The nanobody covers a patch of strands and an adjoining loop on copper resistance protein C from Idiomarinaceae, a surface where acidic side chains and an arginine lie beside an exposed leucine. All structures and binding effects described here come from computation rather than measurement.

The target sequence, possibly one domain of the protein, is MKNLLKVALGAAMLLSISAHAHDELISSTPGDGTLLTASPSQIKLTFSGEVRLISVELLSDSGDTQALDFTMSRTAQAVKEIPVADDLSAGTYTVEWRAMSSDSHRMSGAFSFEVK

The starting nanobody is QVQLQESGGGTVQPGGSLKLSCSAAPEDIDDLFGMGWFRQAPGQEREFVAGIYLLSGLTYYADSVKGRFTISRDNAMNAVYLQMNSVKAEDTAVYYCAARDFPSNKPSQEDFEYWGQGTQVTVSS

Predicted complex (target, then binder):
């Protein structure tokens, strides 16, 4: 009985630690801070819940927008795959994304990757 | 809707420094996609100076000002700044702040929906 109470207390502490993490984007491909040896064919975003992706921009270091094949969907999804229209030259790239959760909370973020 | 107001213009000697401010209201600049500075000298077309992507903080500059000018933002003041260092006579112009609230390419004037009234900067000996 005491071991079950210890486990329950530990779970409550873990939930408190997890509640402090505010990032709703779980992962991306390319990953943040990664170095790629080839131009990616797509940007993949994975969220902790279903979202409607409102906008996504792929930016070079010069601030030029790179073409993405993105169409906003009315359907909320946890995984979004956005084709990159043209090969990226060597350089550092920033992805900016904006989304709406199914319960109407706004979400946004940015991450960067490098292409050799 | 956002209204932009520039300030900080004036006269500065060559090699000197000046800081321009652009306040935005009532919209929070965090809700905008980007802001930037343009300038227009008499008899010239308006030209891009500096821009910022407000979500990532990525900044970009016209070649003529790289290394001399810095664009930055101040979320507490709901403003962006243009720090002008090592100014030259060619920097004499009316400086305009601009903002956009949708995704777009830099540095096209046509992509910026909101404009301030402008502030005069004069570089003179």
């Amino acid at each position: 009985m005491k071991n079950l109470l210890k486990v329950a207390l530990g779970a409550a502490m873990l939930l408190s630690i997890s509640a402090h993490a505010h990032d709703e984007l779980i992962s991306s491909t390319p990953g943040d801070g990664t170095l790629l040896t080839a131009s990616p064919s797509q940007i993949k975003l994975t969220f902790s819940g279903e979202v409607r992706l409102i906008s996504v921009e792929l930016l070079s270091d010069s601030g030029d927008t790179q073409a993405l094949d993105f169409t906003m969907s009315r359907t909320a999804q946890a995984v979004k795959e956005i084709p990159v229209a043209d090969d990226l030259s060597a350089g550092t790239y920033t992805v900016e994304w904006r989304a709406m959760s199914s319960d109407s909370h706004r979400m946004s973020g940015a991450f960067s990757f490098e292409v050799k | 809707q956002v209204q932009l107001q520039e300030s900080g213009g004036g006269t500065v000697q060559p090699g000197g420094s000046l800081k321009l401010s652009c306040s935005a209201a009532p919209e929070d600049i965090d809700d905008l996609f980007g802001m930037g500075w343009f300038r227009q000298a008499p008899g010239q077309e308006r030209e891009f100076v500096a821009g910022i992507y407000l979500l990532s903080g990525l900044t970009y500059y016209a070649d003529s000002v790289k290394g001399r000018f810095t664009i930055s933002r101040d979320n507490a003041m709901n403003a962006v700044y243009l720090q002008m260092n090592s100014v030259k006579a060619e920097d004499t112009a009316v400086y305009y702040c601009a903002a956009r609230d949708f995704p777009s390419n830099k540095p096209s004037q046509e992509d910026f929906e909101y404009w301030g009234q402008g502030t005069q900067v004069t570089v003179s000996s």

Numbering runs sequentially along each chain, with no antibody scheme. At the outset, the binder's CDR1 reaches target R98, CDR2 lies across L59, G63 and E96, and CDR3 meets E57, D64 and T65. Every replacement is in the binder, and each variant is made from the current lead, initially the starting design.

With Y53N, predicted affinity is badly compromised. This CDR2 tyrosine rests against target L59, G63 and E96 and hydrogen-bonds to the G63 backbone. Asparagine probably lacks the reach and surface to do both jobs, and the variant cannot be placed reliably on the target.

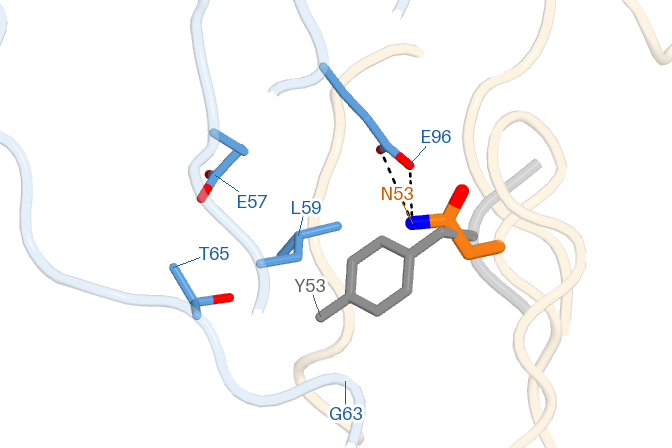
Y53N near target L59, G63 and E96, with the old side chain gray, the new one orange and target residues blue. The close-ups each come from a single predicted structure, whose polar contacts are dashed; the text counts only contacts that most of the models share.

Introducing F33M in CDR1 is expected to lower binding. Methionine lies against target R98 just as phenylalanine does, so the contacts alone do not explain the loss, though a flexible chain may suit the arginine less well than a flat ring.

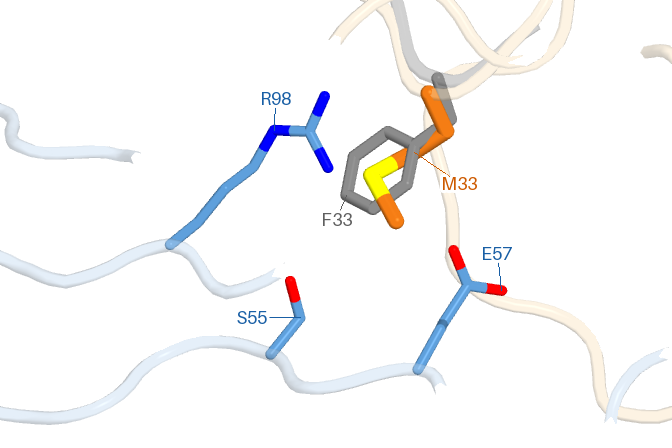
F33M beside target S55, E57 and R98.

Against the current lead, Y53L is computed to be far worse. Leucine is hydrophobic but has neither the ring nor the hydroxyl for the G63 backbone, and no dependable complex emerges. Hydrophobicity alone seems insufficient here.

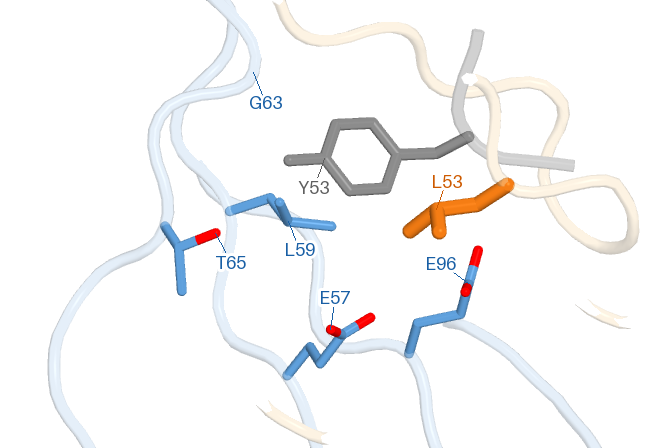
Y53L with target L59, G63 and E96.

Predicted affinity for Y53D is severely compromised, again without a trustworthy placement. Aspartate would bring a negative charge near target E96, but since the neutral replacements also fare badly, losing the tyrosine is the simpler explanation.

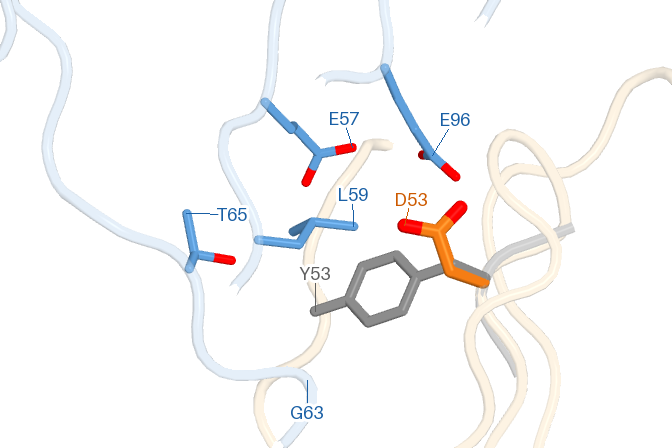
Y53D laid onto the earlier design's pose, near target L59, G63 and E96.

Introducing F33N should leave modelled binding about intact. Asparagine only grazes target E57, E96 and R98, and the backbone hydrogen bond from binder S104 to E57 disappears. The ring is apparently dispensable, although the contacts do not say why asparagine does better than methionine. The lead keeps F33.

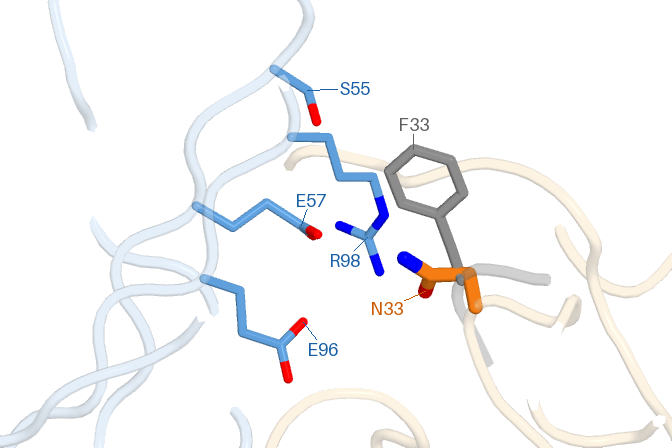
F33N among target S55, E57, E96 and R98.

S56L comes out far worse than the current lead in the prediction. This CDR2 serine sits against target E96 and hydrogen-bonds to it through both backbone and side chain. Leucine removes the hydroxyl and adds nonpolar bulk beside a carboxylate, which may be why no reliable pose is found.

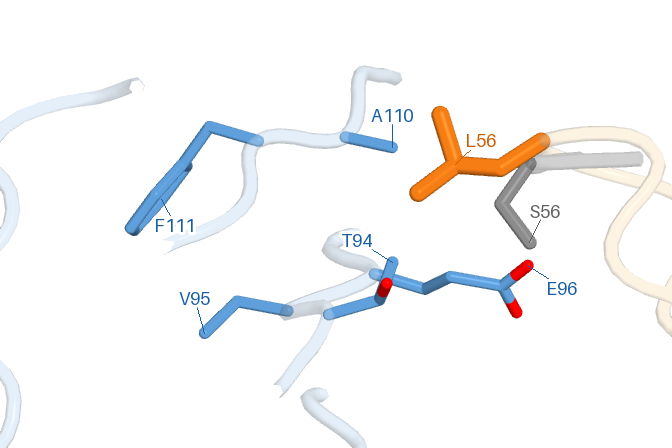
S56L laid onto the earlier design's pose, near target T94, E96 and A110.

For N105R, predicted affinity improves. The CDR3 asparagine only brushes target D64 and T65, whereas the arginine lies against A67 and forms a backbone hydrogen bond with T65. No salt bridge appears, so the benefit plausibly comes from reach and a closer fit. This variant becomes the current lead.

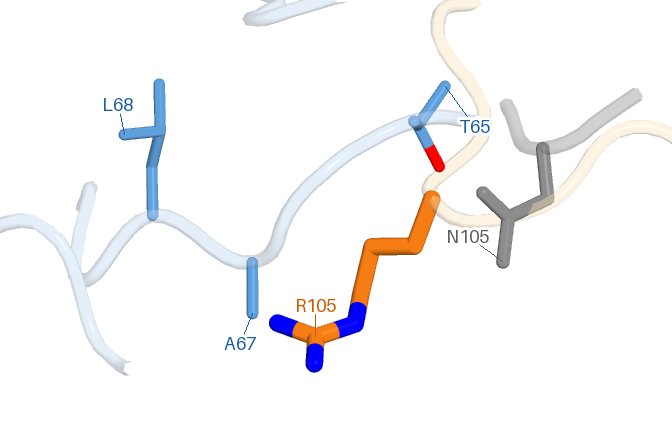
N105R near target T65, A67 and L68, with the old binder laid onto the new pose.

Introducing S56H is predicted to lower binding sharply. Histidine can form hydrogen bonds, yet like leucine it leaves the complex uncertain. The close approach to target E96 seems to need a side chain that is small as well as polar.

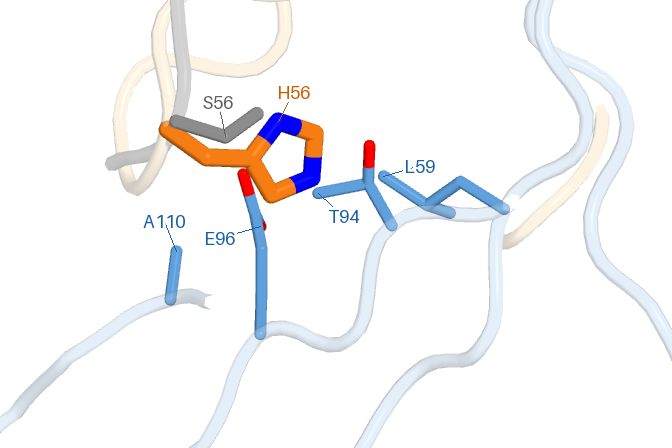
S56H laid onto the earlier design's pose, near target L59, T94 and E96.

Compared with the current lead, P107N is computed to be better. The CDR3 proline skims target T65, the asparagine has no stable target contact, and binder R105 loses its bond to T65. Contacts do not account for this gain, although removing proline may let the loop relax. P107N is carried forward.

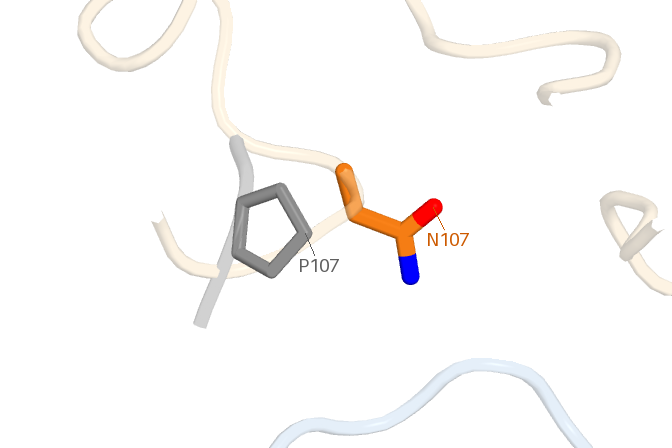
P107N, with the old binder laid onto the new pose and no target residue close enough to draw.

Predicted affinity for N107I is compromised. Isoleucine settles against target G63 and D64, where asparagine makes no steady contact, but a salt bridge between binder D31 and target R106 is lost. That loss, or a nonpolar group beside an aspartate, may outweigh the added contact.

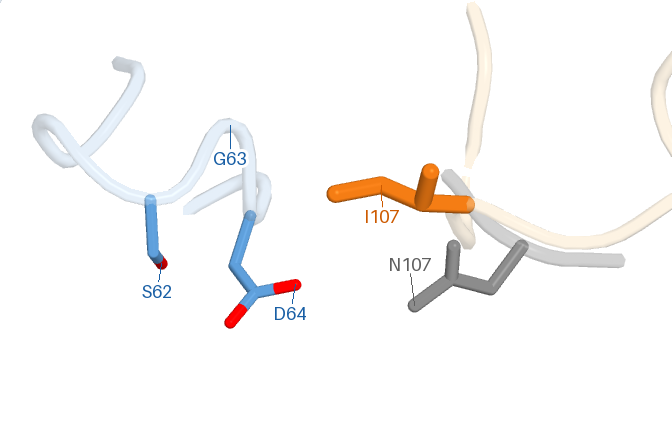
N107I beside target S62, G63 and D64.

Introducing K106R in CDR3 is expected to leave binding much as it is. The lysine lies along target G63 and D64 and forms a salt bridge with D64, while the arginine finds no lasting partner. That bridge therefore seems to contribute little overall, and the lead is unchanged.

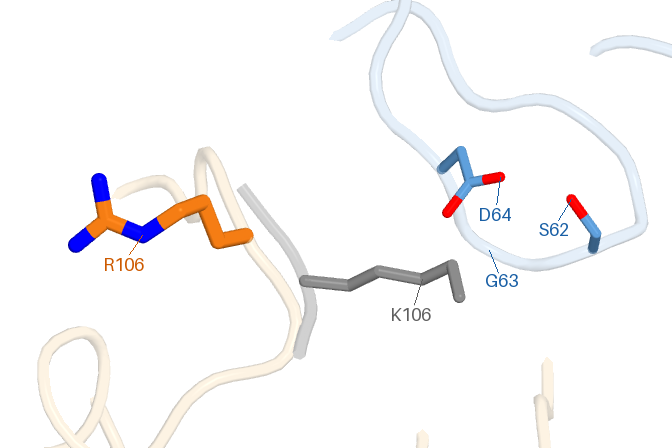
K106R near target S62, G63 and D64.

S104T is roughly equivalent to the current lead in modelled binding. Threonine keeps the serine's backbone hydrogen bond to target E57 and adds one to T65, and binder R105 regains its own bond to T65. These additions bring no clear advantage, and the replacement is not kept.

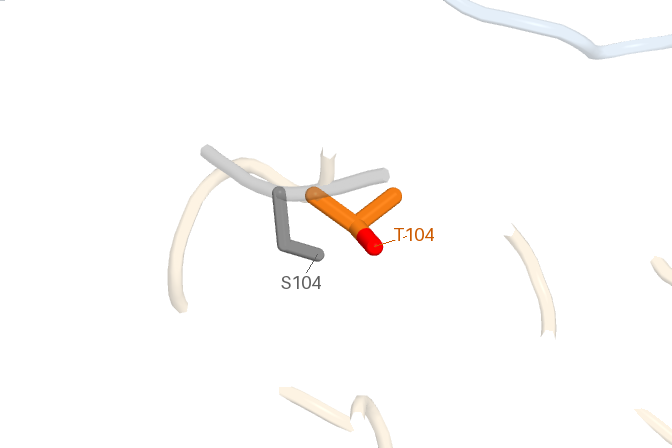
S104T, with no target residue close enough to draw.

With S104N, K106R and Q109R together, predicted affinity improves. Binder N104 retains the backbone bond to target E57 and leans against T65. Binder R106 leaves the lysine's place at G63 and D64 to lie on A67 and form a salt bridge with D69. Binder R109, where glutamine had no steady contact, now covers G63 and D64 and bonds to the S62 backbone.

The binder's R105, N107 and S108 also gain backbone hydrogen bonds with target T65, with S108 pairing main chain to main chain as in a sheet. Arginines suit this acidic loop, but no single replacement can take the credit, and K106R alone is neutral in the prediction. All three enter the current lead.

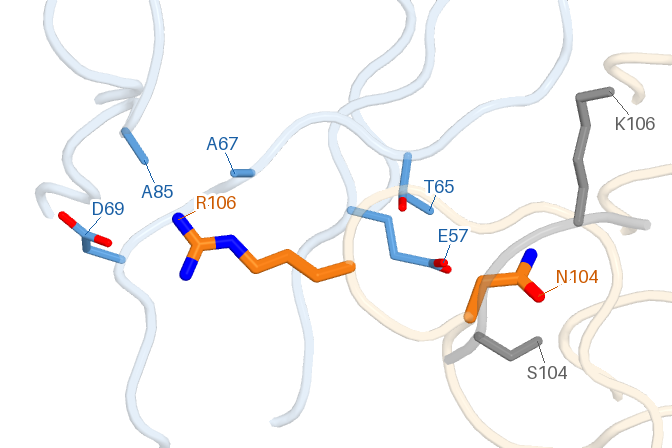
K106R and S104N near target E57, T65, A67 and D69, with the old binder laid onto the new pose.

Introducing D31L, F33S and S108N together is predicted to lower binding greatly. In CDR1, L31 rests against target R106, which the aspartate only grazes in the lead, while S33 trades the ring's contact with S55 and R98 for glancing ones with E57, E96 and R98. In CDR3, N108 loses the serine's pairing with T65.

Binder F102 picks up target I54, but N104 and R105 lose their backbone bonds and R109 comes off D64. This loosening of CDR3 is a plausible cause, though it cannot be assigned to any one replacement.

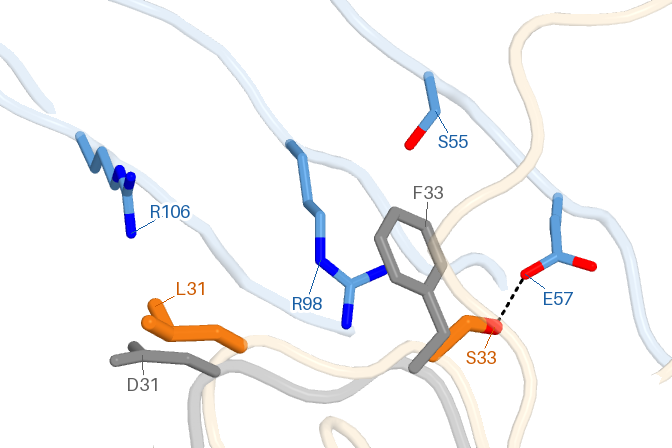
F33S and D31L near target S55, E57, R98 and R106.

Set against the current lead, F33Y is computed to be worse. Tyrosine keeps the contact with target R98 but not S55, and binder R105, N107 and S108 lose hydrogen bonds to T65. The added hydroxyl may shift the binder enough to disturb CDR3.

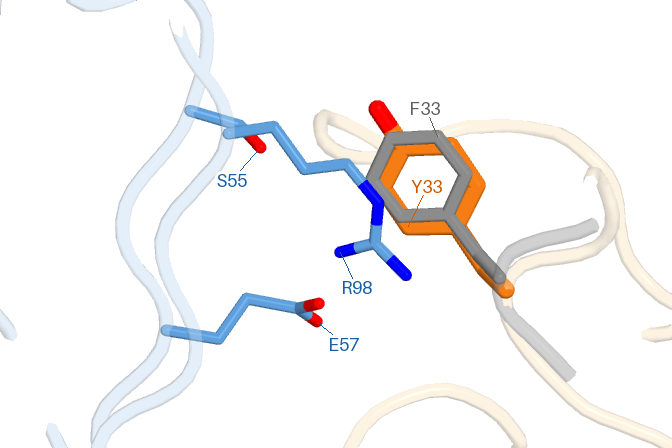
F33Y beside target S55, E57 and R98.

Predicted affinity for P103E is essentially unaltered. The CDR3 proline rests on target E57, whereas glutamate has no steady contact and the pose shifts. Binder F33 gains E57 and F102 gains S55 and R98, while Y53 leaves E96 and N104 and R105 lose backbone bonds. Gains and losses appear to cancel, and the proline stays.

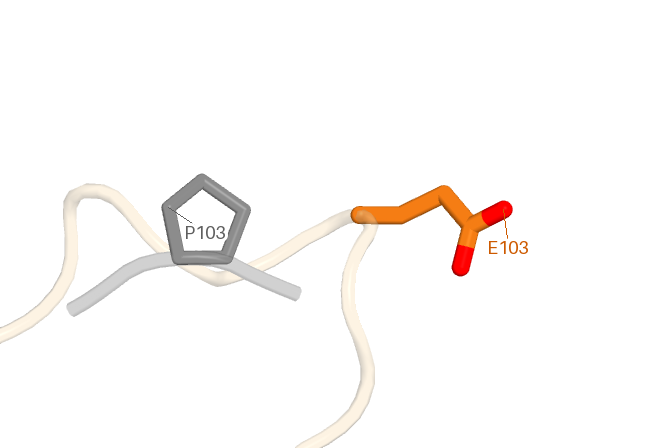
P103E, with the old binder laid onto the new pose and no target residue close enough to draw.

Introducing Y60E is expected to lower binding steeply. This CDR2 tyrosine lies over target S62 and G63, and with glutamate the binder has no credible placement. The replacement removes a broad ring and puts an acid near an already acidic loop, and either could be responsible.

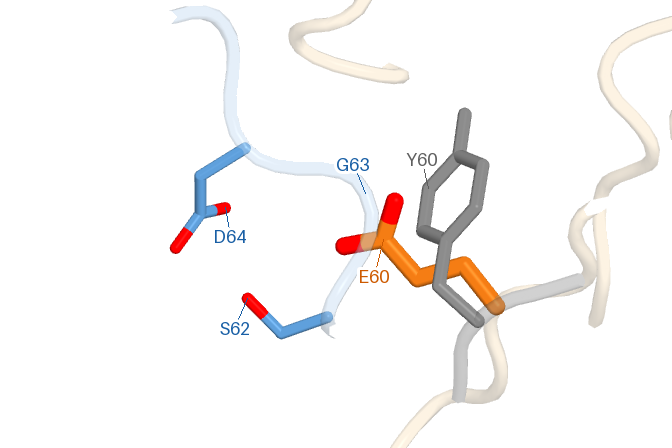
Y60E near target S62, G63 and D64.

The combination of L32E, N104Q and R109H is far worse than the current lead in the prediction. In the lead, binder L32 just brushes target R98, N104 holds E57 and T65, and R109 spans S62 to D64. The variant gives no reliable complex, so the effects cannot be separated, although histidine would lack the arginine's reach and dependable charge.

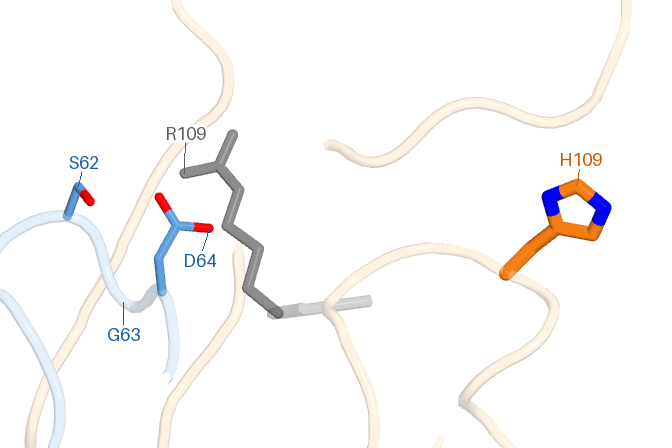
R109H laid onto the earlier design's pose, near target S62, G63 and D64.

The best design overall carries S104N, N105R, K106R, P107N and Q109R, all in CDR3. It is predicted to bind far better than the start, with a confidently modelled interface.

Its sequence is QVQLQESGGGTVQPGGSLKLSCSAAPEDIDDLFGMGWFRQAPGQEREFVAGIYLLSGLTYYADSVKGRFTISRDNAMNAVYLQMNSVKAEDTAVYYCAARDFPNRRNSREDFEYWGQGTQVTVSS

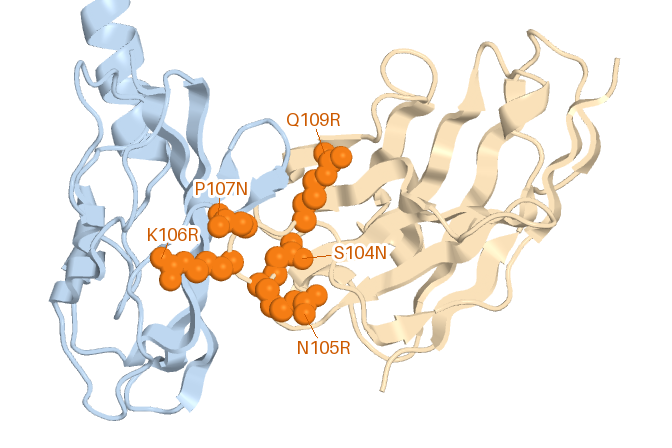
The final complex, with the target pale blue, the binder pale orange and side chains that differ from the start as orange spheres.

The predictions favor a binder anchored through CDR2: tyrosine at 53 to span target L59, G63 and E96, a small hydrogen-bonding serine at 56 for E96, and tyrosine at 60 over S62 and G63. Binder L55 and L58 add nonpolar contact, but are untested. At binder position 33, phenylalanine serves against target R98 and asparagine is tolerated, while methionine and tyrosine do less well.

In CDR3, the predictions favor a polar, positively charged loop with backbone hydrogen bonds to target E57 and T65. That means arginine at 105, asparagine rather than proline or isoleucine at 107, and, as a set, asparagine at 104 with arginines at 106 and 109 reaching the target's acidic loop. They argue against shortening Y53, enlarging S56, putting an acid at 60, or loosening the finished CDR3 from T65 without compensating contacts.